Nanobody design against a copper-binding protein from Burkholderiales

Target sequence: MTNGVVQAVDASEGVVTLKHGEIVNMQMPAMTMPFSVADKKALGAVKTGDNVRFRVEMVKNPPTVTRIEPAR

Starting nanobody, numbered sequentially along the chain: QVQLQESGGGLVQPGGSLRLSCAASGLTDDNLAIGWFRQAPGKEREFVAMIYWRIPIADYADSVKGRFTISRDNGKNTVYLQMDSLKPEDTAVYYCAAIDPTRYRLRRPEAYDSWGQGTQVTVSS

In silico complex, binder last:
Amino acid sequence: MTNGVVQAVDASEGVVTLKHGEIVNMQMPAMTMPFSVADKKALGAVKTGDNVRFRVEMVKNPPTVTRIEPAR
Amino acid sequence: QVQLQESGGGLVQPGGSLRLSCAASGLTDDNLAIGWFRQAPGKEREFVAMIYWRIPIADYADSVKGRFTISRDNGKNTVYLQMDSLKPEDTAVYYCAAIDPTRYRLRRPEAYDSWGQGTQVTVSS
């Protein structure tokens, strides 16, 4: 799981933009980018500015968030 | 600001190959991706391929999968489009374009902020 800050949510398109730290399993540096979300209903629990933990897998473009939750 | 220049177009026979180059200047860590689009006479500009600038993830239009390969050169600000098994239907002006991280519709030409001038590819007997 990787930590990030929600920059934008587009629930109708199932997309979340995250400013995140390095994602080692994807060889992805710390950056801001859009992600598709596998379960759109998870986007109802997050909003711009939230700290989240998330998991990314290569399913489609943009890469897919398969799990996302508020970070505590 | 981002500036883009395409090269490598030309005339080729069906089944042939070409390699297009997109030389970029002004790219920063804020740039998300570089895409290739094409426009045939009388048609709208269509998505061909894209690659993220900072990660090795690419995407292709279905019509070019398995024939075209997009790549970037580490150490140069250059993106390449290797086009193999070319068909007459691939005849078009090819454009490269850049997009920043505020956009996520990476296959849509309307999402791209900076464009090259284009290079002609003609596939004909």
């Amino acid at each position: 799981m990787t930590n990030g800050v929600v920059q934008a949510v587009d629930a109708s398109e199932g997309v979340v933009t995250l400013k995140h730290g390095e994602i080692v399993n994807m060889q992805m540096p710390a950056m801001t980018m859009p992600f598709s979300v596998a379960d759109k209903k998870a986007l109802g629990a997050v909003k711009t500015g939230d700290n989240v933990r998330f998991r990314v897998e290569m399913v489609k473009n943009p890469p897919t968030v398969t799990r996302i939750e508020p970070a505590r | 600001q981002v500036q883009l220049q395409e090269s490598g177009g030309g005339l080729v026979q069906p089944g042939g190959s070409l390699r297009l180059s997109c030389a970029a200047s002004g790219l920063t860590d804020d740039n998300l991706a570089i895409g290739w689009f094409r426009q045939a006479p009388g048609k709208e500009r269509e998505f061909v391929a894209m690659i993220y600038w900072r990660i090795p993830i690419a995407d292709y239009a279905d019509s070019v999968k398995g024939r075209f390969t997009i790549s970037r050169d580490n150490g140069k600000n250059t993106v390449y489009l290797q086009m193999d098994s070319l068909k007459p239907e691939d005849t078009a002006v090819y454009y490269c374009a850049a997009i920043d991280p505020t956009r996520y519709r990476l296959r849509r030409p309307e999402a791209y902020d900076s464009w090259g001038q284009g290079t002609q590819v003609t596939v004909s007997s």

Every structure and outcome here is a computed prediction, and none has been confirmed by experiment.

Step 1. The predicted binding outcome for p.Tyr104Leu, compared with the starting design, is a loss. In the binder's CDR3, Tyr104 hydrogen-bonds to target Asp10 and rests against target Glu13, Val15 and Pro34. Leucine offers neither a ring nor a polar tip for this mixed acidic and nonpolar patch, and the variant cannot be placed reliably on the target. The starting design remains the current lead.

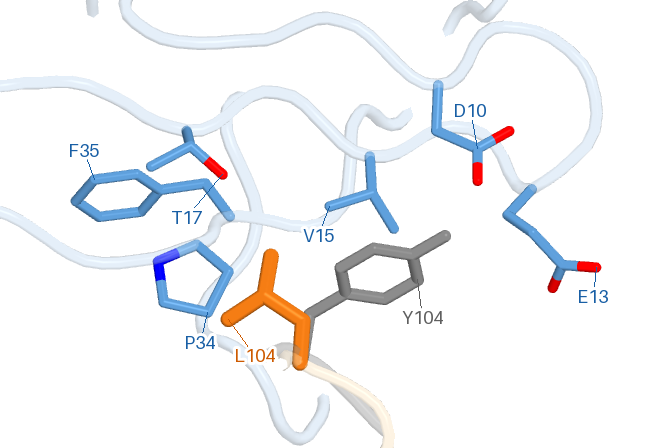
p.Tyr104Leu laid onto the earlier pose near target Asp10, Glu13, Val15 and Pro34, with the old side chain gray, the new one orange and target residues blue. Each close-up shows one of several predicted models, with close polar atoms joined by dashes; the discussion ignores those that don't recur across predictions.

Step 2. Predicted binding after p.Ile55Phe is stronger. In CDR2, Ile55 touches target Met28 and Met33. Phenylalanine keeps both and reaches target Met31, while binder Pro56 picks up target Gln27. Flexible, sulfur-containing methionine side chains mold well around aromatic rings, which probably explains the gain. This variant becomes the current lead.

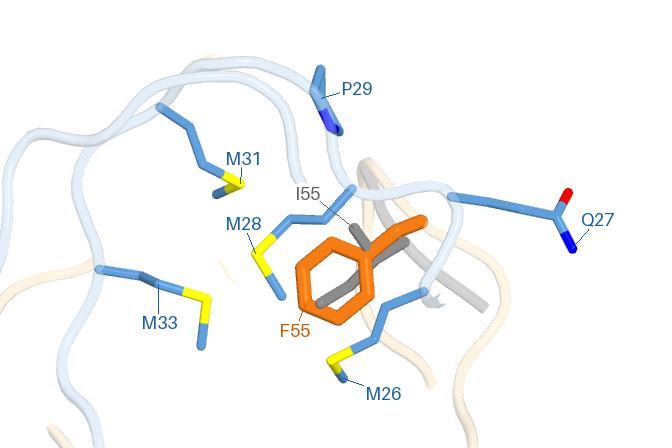
p.Ile55Phe beside target Met28, Met31 and Met33.

Step 3. p.Tyr104Phe is expected to make the nanobody a much looser binder than the current lead. The mutation removes only the hydroxyl that bonds to target Asp10, yet the complex no longer has a dependable arrangement. The ring alone appears insufficient, so the missing polar tip may also account for step 1. Tyr104 stays.

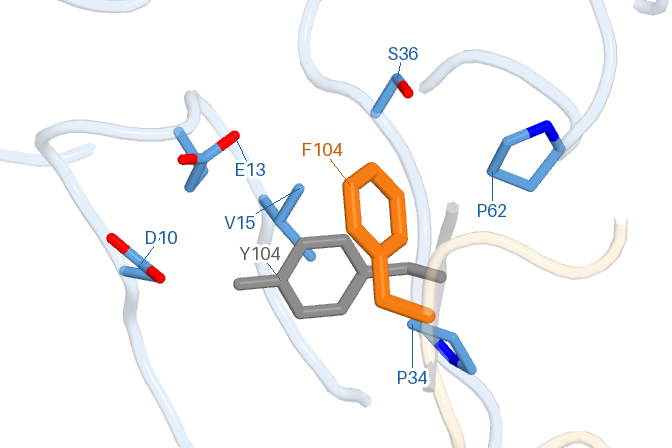
p.Tyr104Phe with target Asp10, Glu13, Val15 and Pro34.

Step 4. In the p.Phe55Trp + p.Pro56Tyr + p.Tyr104Val variant, the modelled interaction with the target is greatly weakened. No trustworthy binding geometry emerges. Valine cannot supply the bond from binder position 104 to target Asp10, which could be enough to explain this. The bulkier CDR2 residues, replacing contacts with the target's methionines and Gln27, cannot be judged separately. The current lead is unchanged.

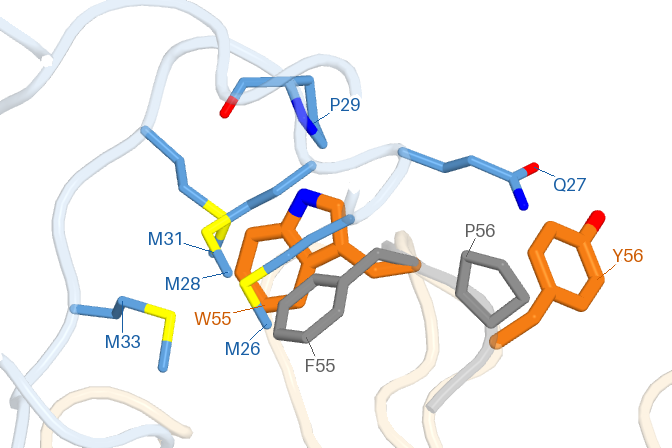
p.Phe55Trp and p.Pro56Tyr laid onto the earlier pose near target Gln27, Met28, Met31 and Met33.

Step 5. p.Ile57Val + p.Asp59Glu, compared with the current lead, is predicted to reduce affinity sharply. In the lead's CDR2, Ile57 meets target Met58 and Asp59 meets target Asn61. One side chain shrinks by a carbon and the other grows by one, and the binder's placement becomes uncertain. The fit against this target loop may be sensitive to length, though either mutation could be responsible. Neither is kept.

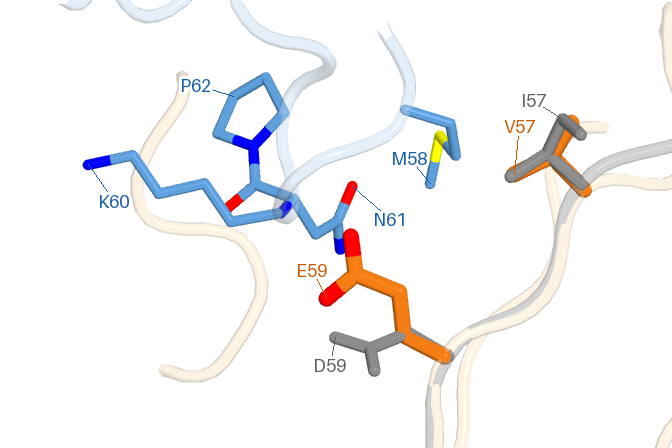
p.Ile57Val and p.Asp59Glu laid onto the earlier pose near target Met58 and Asn61.

Step 6. For p.Phe55Asn + p.Ile57Val + p.Pro101Tyr, the computed outcome against the current lead is a large loss. Asparagine puts a small polar group where a ring lay among the target's methionines, and valine shortens the side chain facing target Met58. In CDR3, the replaced Pro101 only grazes target Thr32 and Pro34. Losing the ring is a plausible cause, but without a reliable structure the mutations cannot be untangled. All are dropped.

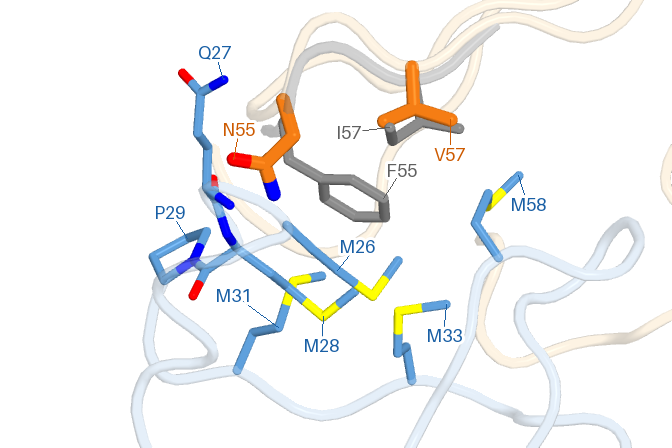
p.Phe55Asn and p.Ile57Val laid onto the earlier pose near target Met28, Met31, Met33 and Met58.

Step 7. Binding after p.Ile57Lys + p.Pro101Tyr + p.Leu106Phe is predicted to be much stronger. Where Ile57 touched only target Met58, Lys57 also lies along Asn61 and Pro63 and hydrogen-bonds to the backbone of Met58 and Lys60. Lysine suits such a loop, having a nonpolar stem and an amine that can donate to backbone carbonyls. Binder Tyr101 settles against target Thr32, and Phe106 in CDR3 adds target Pro62 to leucine's contact with Asn61. Binder Phe55 gains target Met58, while binder Tyr52 gives up target Pro63. The credit belongs to the set, which becomes the current lead.

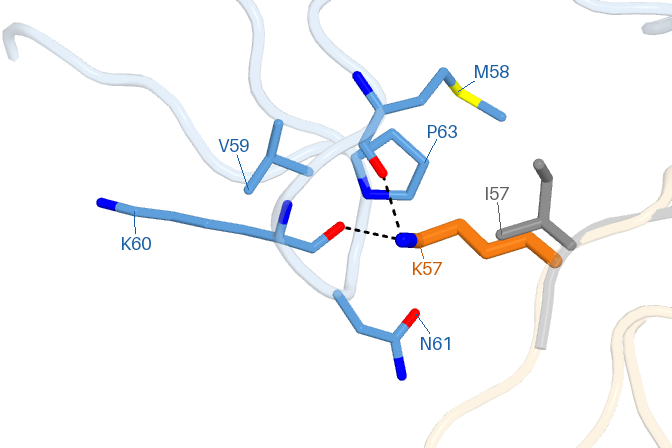
p.Ile57Lys beside target Met58, Lys60, Asn61 and Pro63.

Step 8. p.Asn31Leu + p.Asp113Ser likely makes the nanobody a tighter binder than the current lead, according to the prediction. Neither position 31 in CDR1 nor position 113 in CDR3 touches the target consistently, before or after, and binder Leu32 actually loses target Met33. The contacts do not explain this gain. Both mutations are carried forward in the new lead.

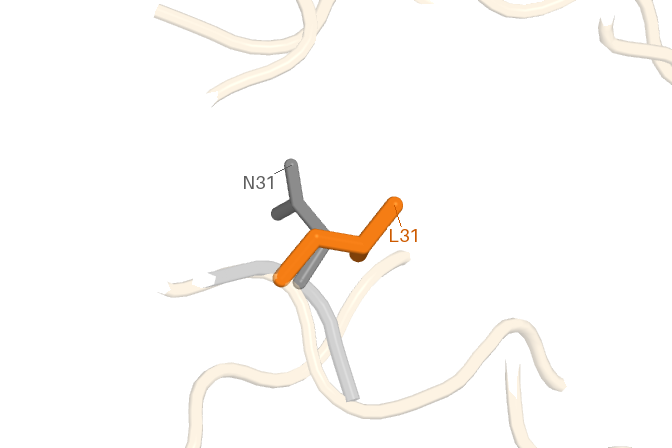
p.Asn31Leu, with no target residue close enough to be drawn.

Step 9. With p.Phe55Thr, the computed interaction is greatly weakened. Threonine forms hydrogen bonds to the backbone of target Met26 and Gln27, but of the ring's partners, Met28, Met31, Met33 and Met58, it keeps only Met28. Binder Arg54 also loses target Met31, and binder Lys57 loses target Lys60 and Pro63. New hydrogen bonds apparently cannot repay the loss of so much nonpolar contact. Phe55 stays.

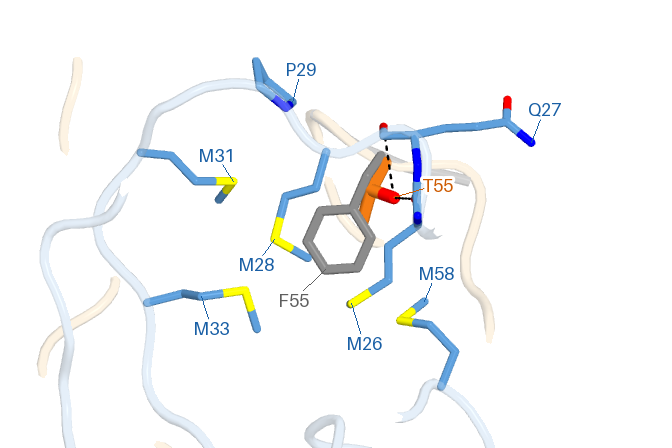
p.Phe55Thr with target Met26, Gln27, Met28, Met31, Met33 and Met58.

Step 10. p.Tyr104Arg is predicted to reduce affinity greatly relative to the current lead. Arginine makes a salt bridge with target Asp10 and still touches Val15 and Pro34, but loses Glu13. Farther away, binder Lys57 loses its backbone hydrogen bonds and binder Phe55 leaves target Met58. Together with steps 1 and 3, this suggests that the site needs both a rigid ring and a polar tip, and that matching its charge is not enough. Tyr104 is retained.

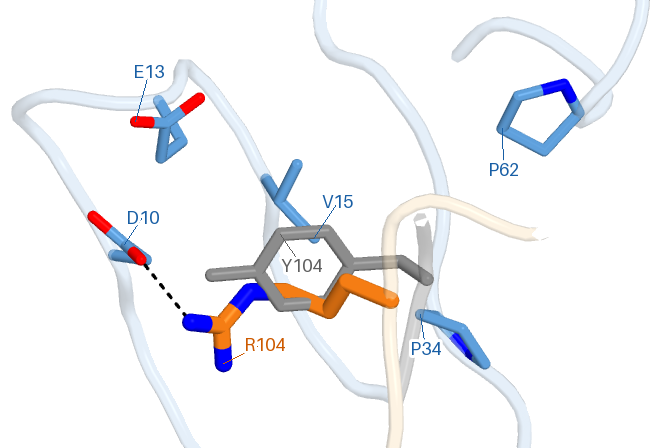
p.Tyr104Arg with target Asp10, Glu13, Val15 and Pro34.

Step 11. The modelled outcome for p.Leu32Phe, set against the current lead, is a large loss. In CDR1, Leu32 touches target Pro34, and phenylalanine adds target Met31 and Met33. Binder Thr102 also gains target Pro34. However, binder Phe55, Lys57 and Tyr101 lose target Met58, Pro63 and Thr32, respectively. The larger ring may win its own contacts by displacing the other loops. Leu32 stays.

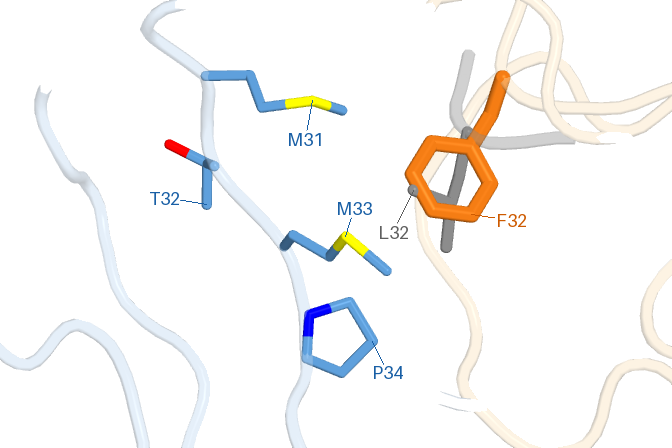
p.Leu32Phe beside target Met31, Thr32, Met33 and Pro34.

Step 12. Expected binding after p.Phe55Ile + p.Lys57Ile + p.Phe106Leu is weaker. These mutations restore the starting residues. Binder Ile55 misses target Met31, Ile57 cannot make lysine's backbone hydrogen bonds, and Leu106 only brushes target Asn61. Binder Pro56 loses target Gln27, although binder Tyr52 regains target Pro63. The result agrees with steps 2 and 7 without isolating any one residue, and the current lead stands.

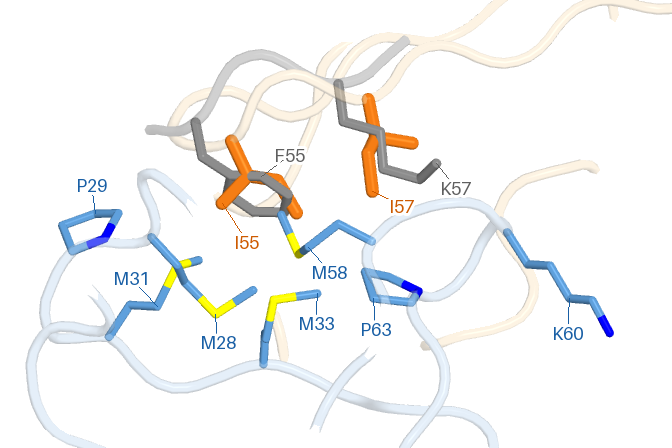
p.Phe55Ile and p.Lys57Ile with target Met28, Met31, Met33, Met58, Lys60 and Pro63.

Step 13. p.Tyr101Gln is expected to leave the nanobody a looser binder than the current lead. Tyrosine lies against target Thr32, whereas the more flexible glutamine finds no lasting partner. New contacts from binder Tyr52 to target Pro63 and binder Thr102 to target Thr17 do not make up the difference. Since this mutation is tested alone, it suggests that the ring at 101 contributes in its own right. Tyr101 is kept.

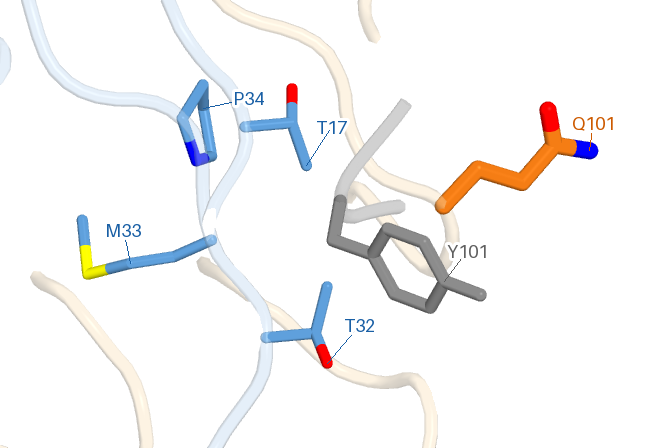
p.Tyr101Gln near target Thr17, Thr32, Met33 and Pro34.

Step 14. In the p.Tyr101Leu + p.Tyr104Trp + p.Phe106Tyr variant, the predicted interaction is much weakened. Binder Leu101 touches target Met33 instead of Thr32. Trp104 keeps target Glu13, Val15 and Pro34 but lacks the bond to Asp10, and Tyr106 keeps target Pro62 but loses Asn61. Binder Tyr52 also lets go of target Asn61, and Phe55 of target Met58, despite some new contacts elsewhere. The lost hydrogen bonds may matter, but no single mutation can be blamed. None is adopted.

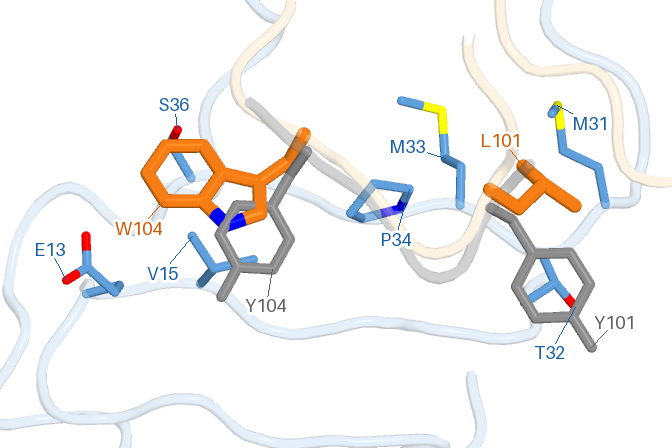
p.Tyr104Trp and p.Tyr101Leu with target Glu13, Val15, Thr32, Met33 and Pro34.

Step 15. p.Arg54Lys + p.Asp59Thr, compared with the current lead, is predicted to lower affinity substantially. In CDR2, Lys54 keeps arginine's contacts with target Pro29 and Met31 but not its hydrogen bond to the Ala30 backbone. Thr59 still touches target Asn61 but loses aspartate's hydrogen bond to it. Binder Tyr52 loses target Asn61 too, as other contacts shift. Similar charge or size does not seem to preserve hydrogen-bond geometry here, and both mutations are discarded.

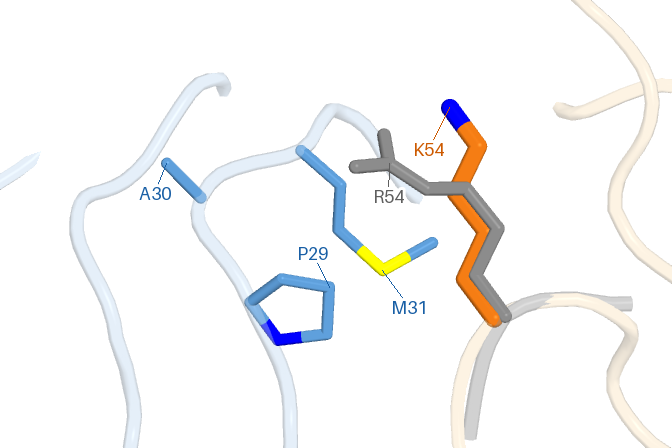
p.Arg54Lys beside target Pro29, Ala30 and Met31.

Step 16. The computed result for p.Leu32Lys + p.Tyr52Leu + p.Phe55Ile is a large loss against the current lead. Lysine brings a charge to the binder position facing nonpolar target Pro34. Leucine removes the CDR2 tyrosine that touches target Met33 and hydrogen-bonds to Asn61, and isoleucine removes the ring among the methionines. No credible complex is obtained, so their separate effects are unknown. The lead does not change.

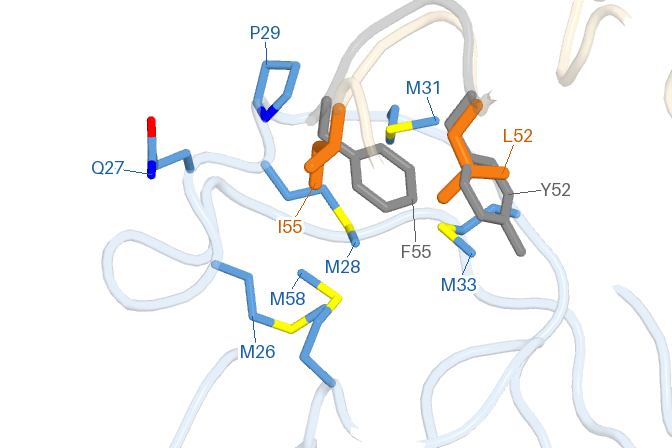
p.Phe55Ile and p.Tyr52Leu laid onto the earlier pose near target Met28, Met31, Met33 and Met58.

Step 17. Modelled binding after p.Tyr52Asn + p.Tyr104Trp is much weaker. Both replaced tyrosines combine nonpolar contact with a hydrogen bond, Tyr52 to target Asn61 and Tyr104 to target Asp10. Asparagine is polar but short, while tryptophan is aromatic but holds its donor in a different place. Either mismatch could explain why the binder has no well-defined position on the target. The current lead is kept.

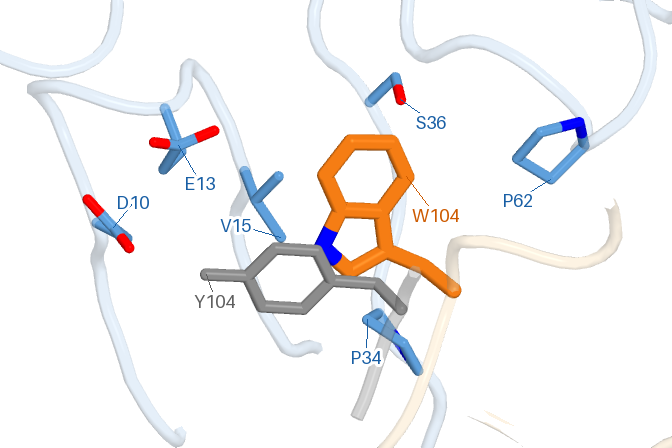
p.Tyr104Trp with target Asp10, Glu13, Val15 and Pro34.

The best design overall is the lead from step 8, carrying p.Asn31Leu + p.Ile55Phe + p.Ile57Lys + p.Pro101Tyr + p.Leu106Phe + p.Asp113Ser. It is predicted to bind much more strongly than the starting design, with a confidently modelled interface.

Final sequence: QVQLQESGGGLVQPGGSLRLSCAASGLTDDLLAIGWFRQAPGKEREFVAMIYWRFPKADYADSVKGRFTISRDNGKNTVYLQMDSLKPEDTAVYYCAAIDYTRYRFRRPEAYSSWGQGTQVTVSS

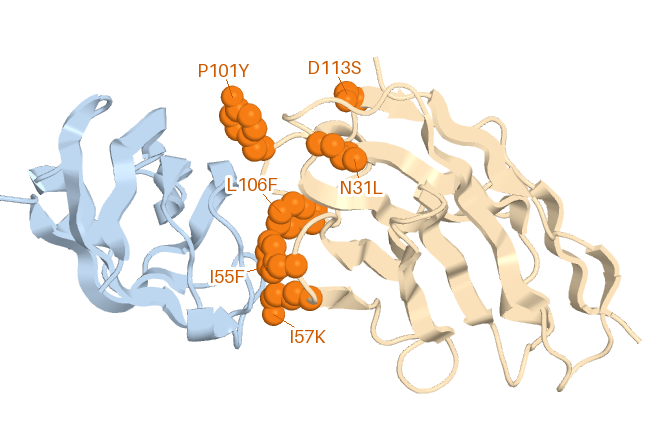
The final complex, with the target pale blue, the binder pale orange and the side chains that differ from the start as orange spheres.

The predictions favor a binder that covers the target's methionines while making polar contacts to either side. Phenylalanine at binder position 55 suits target Met28, Met31, Met33 and Met58. At the acidic patch, tyrosine at binder position 104 supplies both a ring for target Val15 and Pro34 and a hydroxyl for Asp10, while binder Arg105, never varied, pairs with target Glu13. Binder Tyr101 provides a ring against target Thr32.

Along the target loop from Met58 to Pro63, the favored arrangement has a long backbone hydrogen-bond donor at binder Lys57, hydrogen bonds to target Asn61 from binder Tyr52 and Asp59, and a ring at binder Phe106. Binder Arg54 bonds to the backbone of target Ala30. Support for these residues comes from combined mutations, so their individual worth is less certain.

The predictions argue against a small polar residue at binder position 55, replacing Tyr104, trading the ring at 101 for glutamine, and enlarging Leu32 to phenylalanine. A new hydrogen bond, salt bridge or nonpolar contact is not favored when it comes at the expense of contacts across the rest of the interface.